Substitutions in an antibody Fv against a four helix bundle protein

The target was a four helix bundle protein from a Gemmatimonadaceae bacterium.

Target sequence (residues unprefixed): MEIWQRAHAMAMDVHRASGRMRGATHVSLRNQLVRAAMSVPTNIVEGRAQRTEPDFRRFLGYAVASLDEVEYHLIVARDIKAMKDPDFRSLLAQVTLIRKQTHALIKKLKPAATSQKSR

Starting Fv (heavy chain H: and light chain L:, each numbered sequentially): VH: EVQLLESGPELVRLGASVKVSCKASGYTFSYFMIYWVKQSHGKSLEWIGYIEFYYGEASYNQKFKGKATLTVDKSSSTAFMHLNSLTSEDSAVYYCARFYDGTGGTNSKAYWGQGTSVTVSS VL: DIVMTQAAPSVPVTPGESVSISCRSSKSVLSIFGNNLLYWFLQRPGQSPQLLIYRASNRASGVPDRFSGSGSGTAFTLRISKVEAEDVGVYYCMQGLHTPFTFGGGTKLDVK

The predicted pose of the binder on its target:
Amino acid sequence: MEIWQRAHAMAMDVHRASGRMRGATHVSLRNQLVRAAMSVPTNIVEGRAQRTEPDFRRFLGYAVASLDEVEYHLIVARDIKAMKDPDFRSLLAQVTLIRKQTHALIKKLKPAATSQKSR
Amino acid sequence: EVQLLESGPELVRLGASVKVSCKASGYTFSYFMIYWVKQSHGKSLEWIGYIEFYYGEASYNQKFKGKATLTVDKSSSTAFMHLNSLTSEDSAVYYCARFYDGTGGTNSKAYWGQGTSVTVSS
Amino acid sequence: DIVMTQAAPSVPVTPGESVSISCRSSKSVLSIFGNNLLYWFLQRPGQSPQLLIYRASNRASGVPDRFSGSGSGTAFTLRISKVEAEDVGVYYCMQGLHTPFTFGGGTKLDVK
């Protein structure tokens, strides 16, 4: 599953970049960024394990919400100069790509198109 | 700080229809879901379904298929629930809720509307 | 559908005492990563539900530390230590692993 592999790699890159975030005053931001980044691949895998396509789509939706949190934390980290611009640009590019691919999968898993409606 | 504001109380006749609105304000996500919950007087909560704003697609509890129809207006960030062919059993408080949680997430959030009382009279 | 059962419809308690509220599910609500997708809500009289505990044991933001959750798989407990008068209301458990989401019947905390 390509989106999971990209999400895992992004989470590892966030972990590494968080180690370069300077200052004890950024501990809370660093921790929130890492937790949000780890949530992305975790929800993708949980969704894949679901028995129904609507439940798979729901967990992919949780993954997208976590990507939005990662992007927000990245923007804050750049703006307060806790993260250097090369790390910010690299991670934001990964977040953007994973978001697009996750939405594409959500679109393929249309609940009305692929789930049998009970009669 | 997400807020969900539902439309006001409804007194409707047996066999009629009603439409409840739920306006979301505050933080906006690229993927946004609104859950609908029924609570009959003195009883527990029942999940009706959810609707997501990105594609406007709904998922229903089988029990409520045919009774409830969920829609959204993305431009106003408003979700709607339409209840048809009302009976006395449809008299309840109806909540919209924003539930954000999965496995391994940062913080779980649950935001509830204030509830919309629907009373079906003969 | 996963059936959620709260065996006690009400529990009387005196302020300052501790109480435990039980919830059982008909199927495991444990995710593949070991998270129990089990939630506790409080509905105070005349109010909307509010989230107390997520994923069985985590307090939601702003929830006092006298509230704690425990359990795994199919059996869960909400504990309230040093109950206060404002803790009155109905406590619901809910599973969020599989749709339809399902709620327990509720347990009323009768603070006397």

All structures and outcomes were computed predictions, not experimental measurements.

Design 1. Changing H:glycine 104 to serine left predicted binding about the same. The glycine had grazed Arg35, Ser39 and Thr42, whereas the serine rested against Ser39. A small side chain apparently fitted without adding much, and the parent was kept.

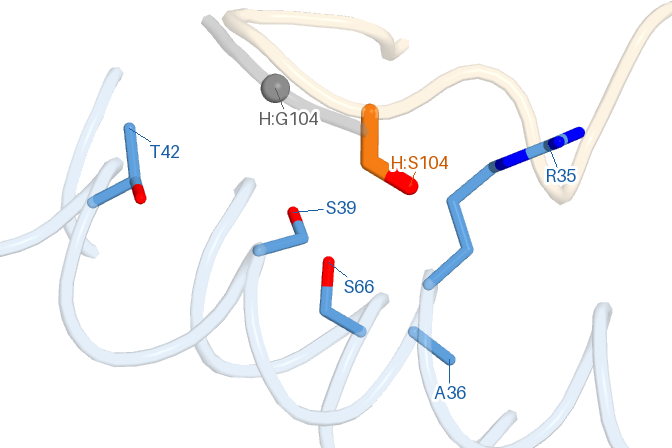
H:glycine 104 (gray) to serine (orange), with target residues including Arg35, Ser39 and Thr42 in blue. In every panel, a dashed line is a polar contact in that particular model; the description keeps to bonds found in a majority of the models.

Design 2. Substitution of L:phenylalanine 101 to leucine was expected to make little difference and was not retained. Leucine barely reached Arg58, where the ring had packed, but new contacts elsewhere, including H:Tyr35 against Arg58, may have compensated.

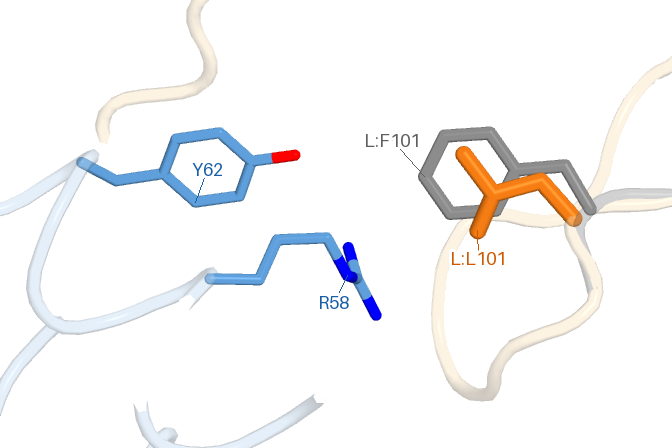
L:phenylalanine 101 to leucine, with Arg58 and Tyr62.

Design 3. With L:leucine 37 changed to arginine, the Fv was predicted to bind more tightly and became the parent. Arginine preserved the packing against Phe59 and added a salt bridge to Glu46. This pairing probably outweighed losses elsewhere, including the L:Ile32 backbone hydrogen bond to Glu46.

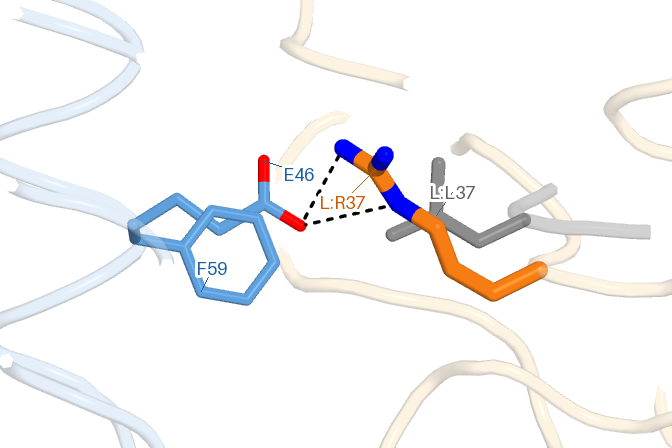
L:leucine 37 to arginine, with Glu46 and Phe59.

Design 4. Changing H:aspartate 101 to tryptophan was expected to hurt. The indole packed against Tyr62, which the aspartate had only brushed, but H:Tyr31 lost contact with Ile106 and H:Tyr50 lost its hydrogen bond to the Pro54 backbone. The added bulk may have unsettled neighbouring loops, and the parent was kept.

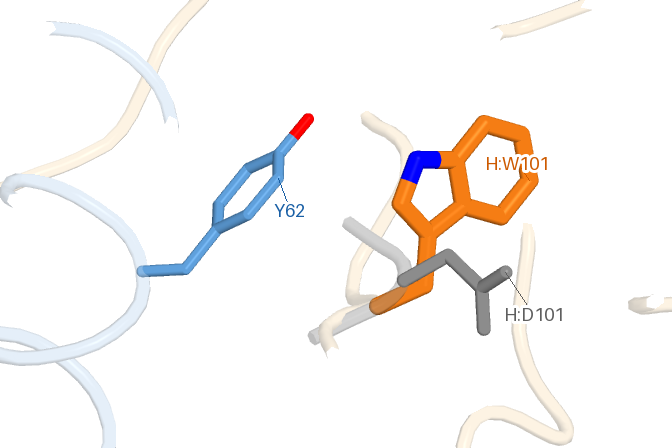
H:aspartate 101 to tryptophan, beside Tyr62.

Design 5. Substitution of L:phenylalanine 101 to asparagine gave a design predicted to bind more weakly, which was discarded. Packing against Arg58 disappeared, as did that of L:Thr99 against Asp55. Since leucine had been tolerated on an earlier parent with little target contact, hydrophobic character may have mattered more than the ring itself.

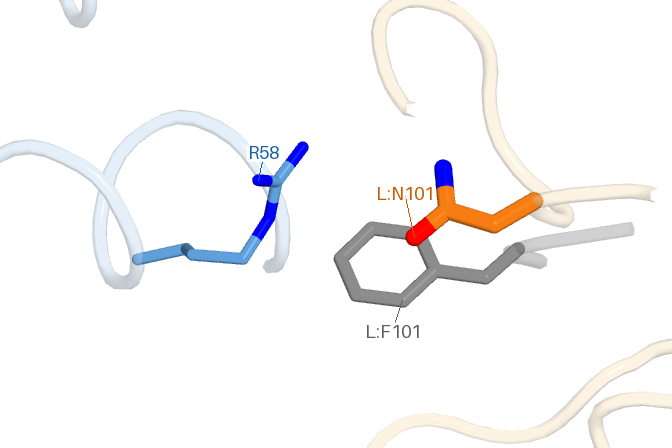
L:phenylalanine 101 to asparagine, beside Arg58.

Design 6. Changing H:tyrosine 100 to aspartate was predicted to be roughly neutral, leaving the parent in place. Tyrosine had lain against Tyr62 and Ala65, while aspartate made no consistent target contact. The contacts did not explain why this loss was tolerated.

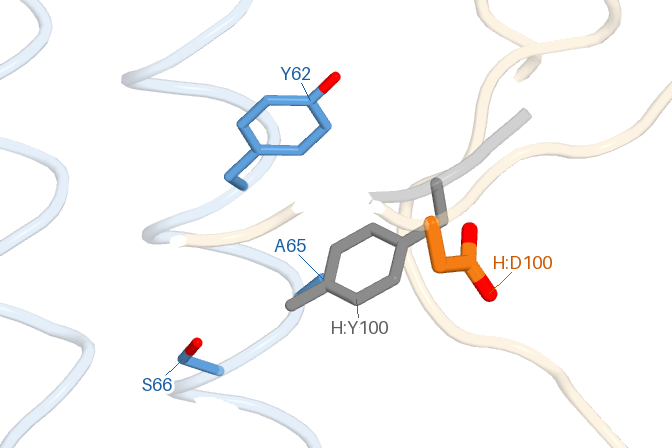
H:tyrosine 100 to aspartate, with Tyr62, Ala65 and Ser66.

Design 7. Substitution of L:glycine 96 to aspartate was expected to help and was carried forward. Both residues hydrogen-bonded to Arg58 through the backbone, so the direct contact did not explain the gain. The carboxylate may have offset the positive charges of Arg58 and L:Arg37, now close together, although it formed no salt bridge with the target.

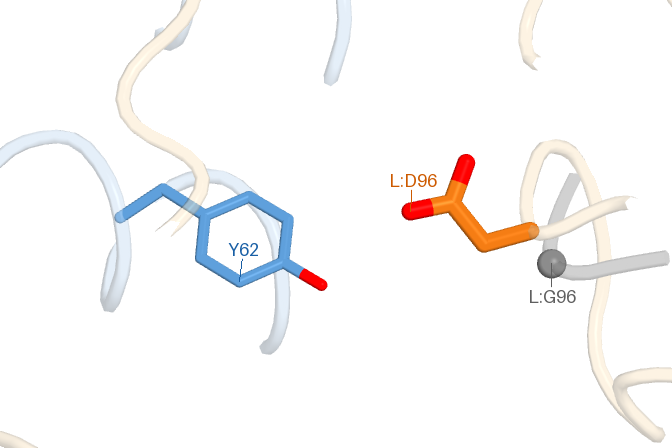
L:glycine 96 to aspartate, with Tyr62.

Design 8. Together, H:serine 59 to proline, H:tyrosine 100 to tryptophan and H:threonine 106 to serine were expected to hurt and were dropped. H:Trp100 packed against Tyr62 and Ala65 but lacked the tyrosine's hydrogen bonds to Ser66 and Glu69 in this parent. H:Ser106 gave up the threonine's bond to Glu69 and only skimmed Gln32 and Arg35. Neither H:Ser59 nor H:Pro59 steadily touched the target. Lost hydrogen bonds or backbone strain from proline could have been responsible, but the effects could not be separated.

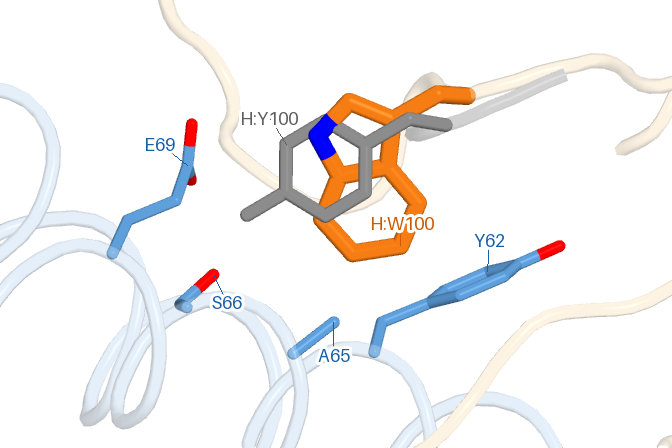
H:tyrosine 100 to tryptophan, with Tyr62, Ala65, Ser66 and Glu69.

Design 9. A design combining H:tyrosine 55 to tryptophan, H:glycine 102 to alanine and L:serine 31 to isoleucine was predicted to bind far more weakly and was discarded. H:Trp55 still lay against His103 and Ile106 but lost the hydrogen bond to His103 and the packing against Lys107. L:Ile31 replaced a hydrogen bond to Glu46 with nonpolar contact, while H:Ala102, like the glycine, touched the target only lightly. Removing two hydroxyls from polar partners was a plausible cause, though no substitution was tested alone.

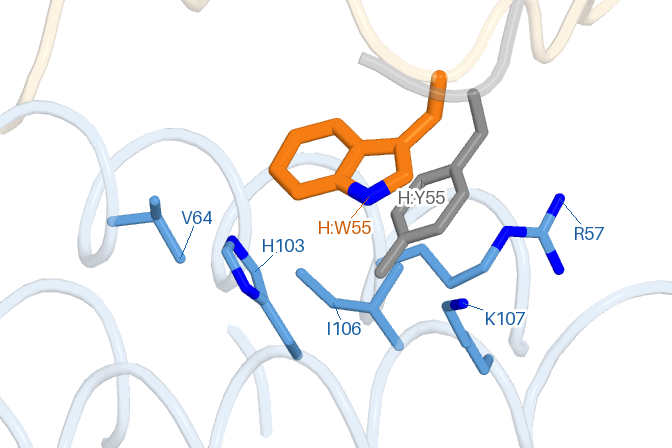
H:tyrosine 55 to tryptophan, with His103, Ile106 and Lys107.

Design 10. The Fv was predicted to bind more weakly after substitution of H:methionine 33 to isoleucine, so the parent stood. Methionine had packed against Arg58 and Tyr62, whereas isoleucine merely grazed Tyr62. The shorter, branched side chain probably lacked the necessary reach.

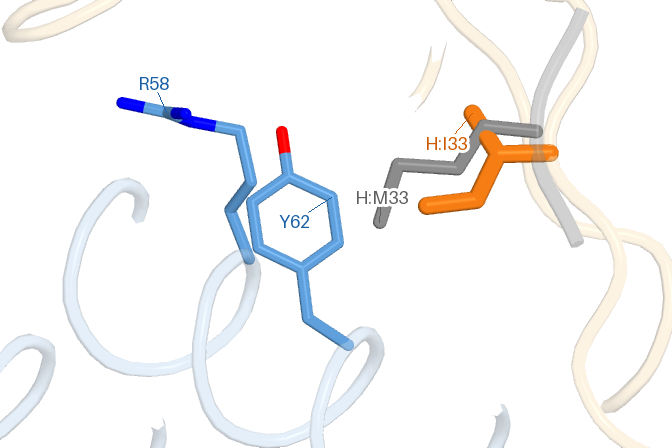
H:methionine 33 to isoleucine, with Arg58 and Tyr62.

Design 11. Changing L:serine 31 to asparagine had no appreciable predicted effect and was not retained. Asparagine kept the hydrogen bond to Glu46 and also packed against it, while L:Arg37 regained a salt bridge there that had lapsed in the parent. Either small polar residue seemed to suit this carboxylate.

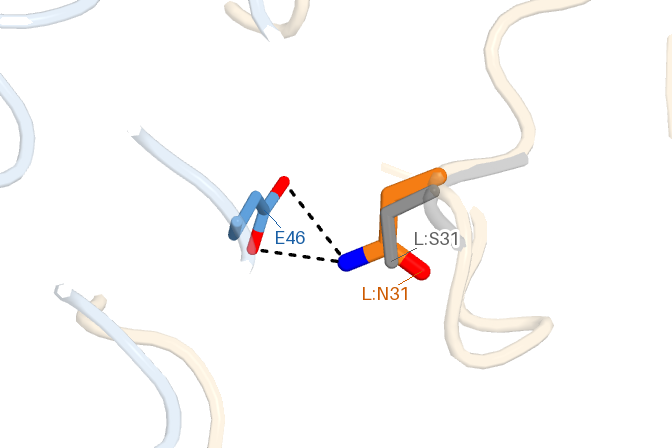
L:serine 31 to asparagine, beside Glu46.

Design 12. The combination of H:glutamate 57 to phenylalanine, H:glycine 104 to serine and H:threonine 106 to tyrosine was expected to help and became the parent. Where the glutamate had scarcely reached Arg57, H:Phe57 packed against Arg57, Ile106, Lys110 and Pro111, whose aliphatic portions could accommodate a ring. H:Tyr106 exchanged a hydrogen bond to Glu69 for packing against Gln32 and Arg35. H:Ser104 rested against Arg35, replacing the glycine's backbone hydrogen bond. The serine alone had been neutral in design 1, which pointed to the aromatic residues without isolating either.

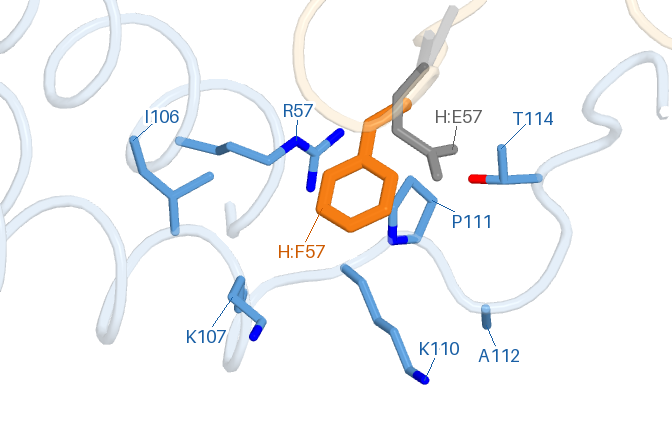
H:glutamate 57 to phenylalanine, with Arg57, Ile106, Lys110 and Pro111.

Design 13. Substitution of H:phenylalanine 57 to proline was expected to hurt greatly and was dropped. Proline retained contact only with Arg57, the Fv shifted on the target, and H:Ser30 lost its backbone hydrogen bond to Asp68. Both the missing ring and proline's constraint on the loop probably contributed.

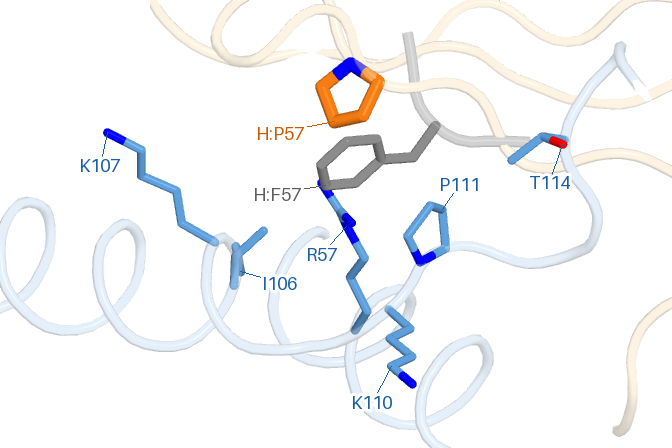
H:phenylalanine 57 to proline, with Arg57, Ile106, Lys110 and Pro111.

Design 14. With H:phenylalanine 29 changed to aspartate, the design was predicted to bind more weakly and was not retained. The ring had rested against Glu69, whereas aspartate placed a negative charge near Asp68, probably causing repulsion. H:Phe57 also lost its packing against Ile106 and Lys110.

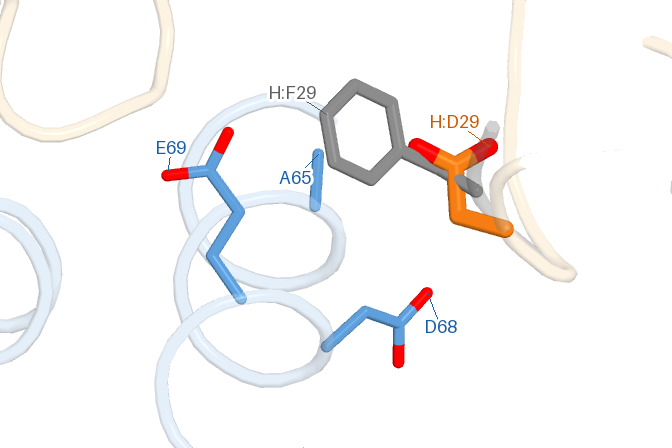
H:phenylalanine 29 to aspartate, with Ala65, Asp68 and Glu69.

Design 12 was the best overall, carrying L:Arg37, L:Asp96, H:Phe57, H:Ser104 and H:Tyr106. It was predicted to bind far more tightly than the starting Fv, with a confidently modelled interface.

Final sequence: VH: EVQLLESGPELVRLGASVKVSCKASGYTFSYFMIYWVKQSHGKSLEWIGYIEFYYGFASYNQKFKGKATLTVDKSSSTAFMHLNSLTSEDSAVYYCARFYDGTSGYNSKAYWGQGTSVTVSS VL: DIVMTQAAPSVPVTPGESVSISCRSSKSVLSIFGNNRLYWFLQRPGQSPQLLIYRASNRASGVPDRFSGSGSGTAFTLRISKVEAEDVGVYYCMQDLHTPFTFGGGTKLDVK

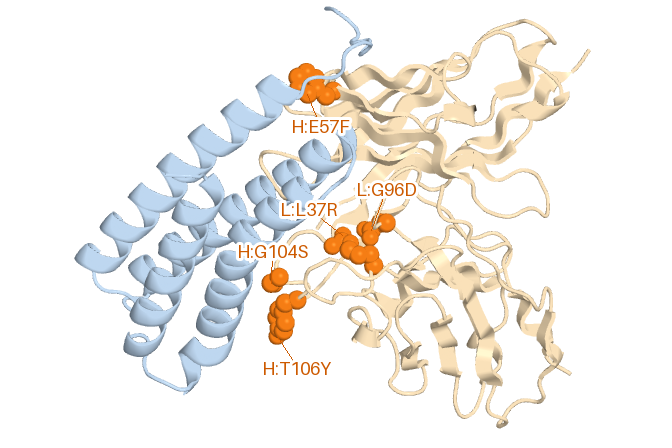
The final complex, with the target pale blue, the Fv pale orange and substituted side chains as orange spheres.

On the heavy chain, the predictions favored an aromatic H:Phe57 against Ile106, Lys110 and Pro111, introduced alongside H:Tyr106 against Gln32 and Arg35, and a long, flexible H:Met33 reaching Arg58 and Tyr62. On the light chain, they favored a basic L:Arg37 near Phe59 and Glu46, although its salt bridge was absent from the final model, and an acidic L:Asp96 and hydrophobic L:Phe101 by Arg58. Hydrogen-bonding side chains at H:Tyr55 and L:Ser31 appeared preferable, on less direct evidence. The predictions disfavored negative charge beside Asp68, proline in place of H:Phe57, a bulky ring in place of H:Asp101, a shorter branched residue in place of H:Met33 and a small polar one in place of L:Phe101.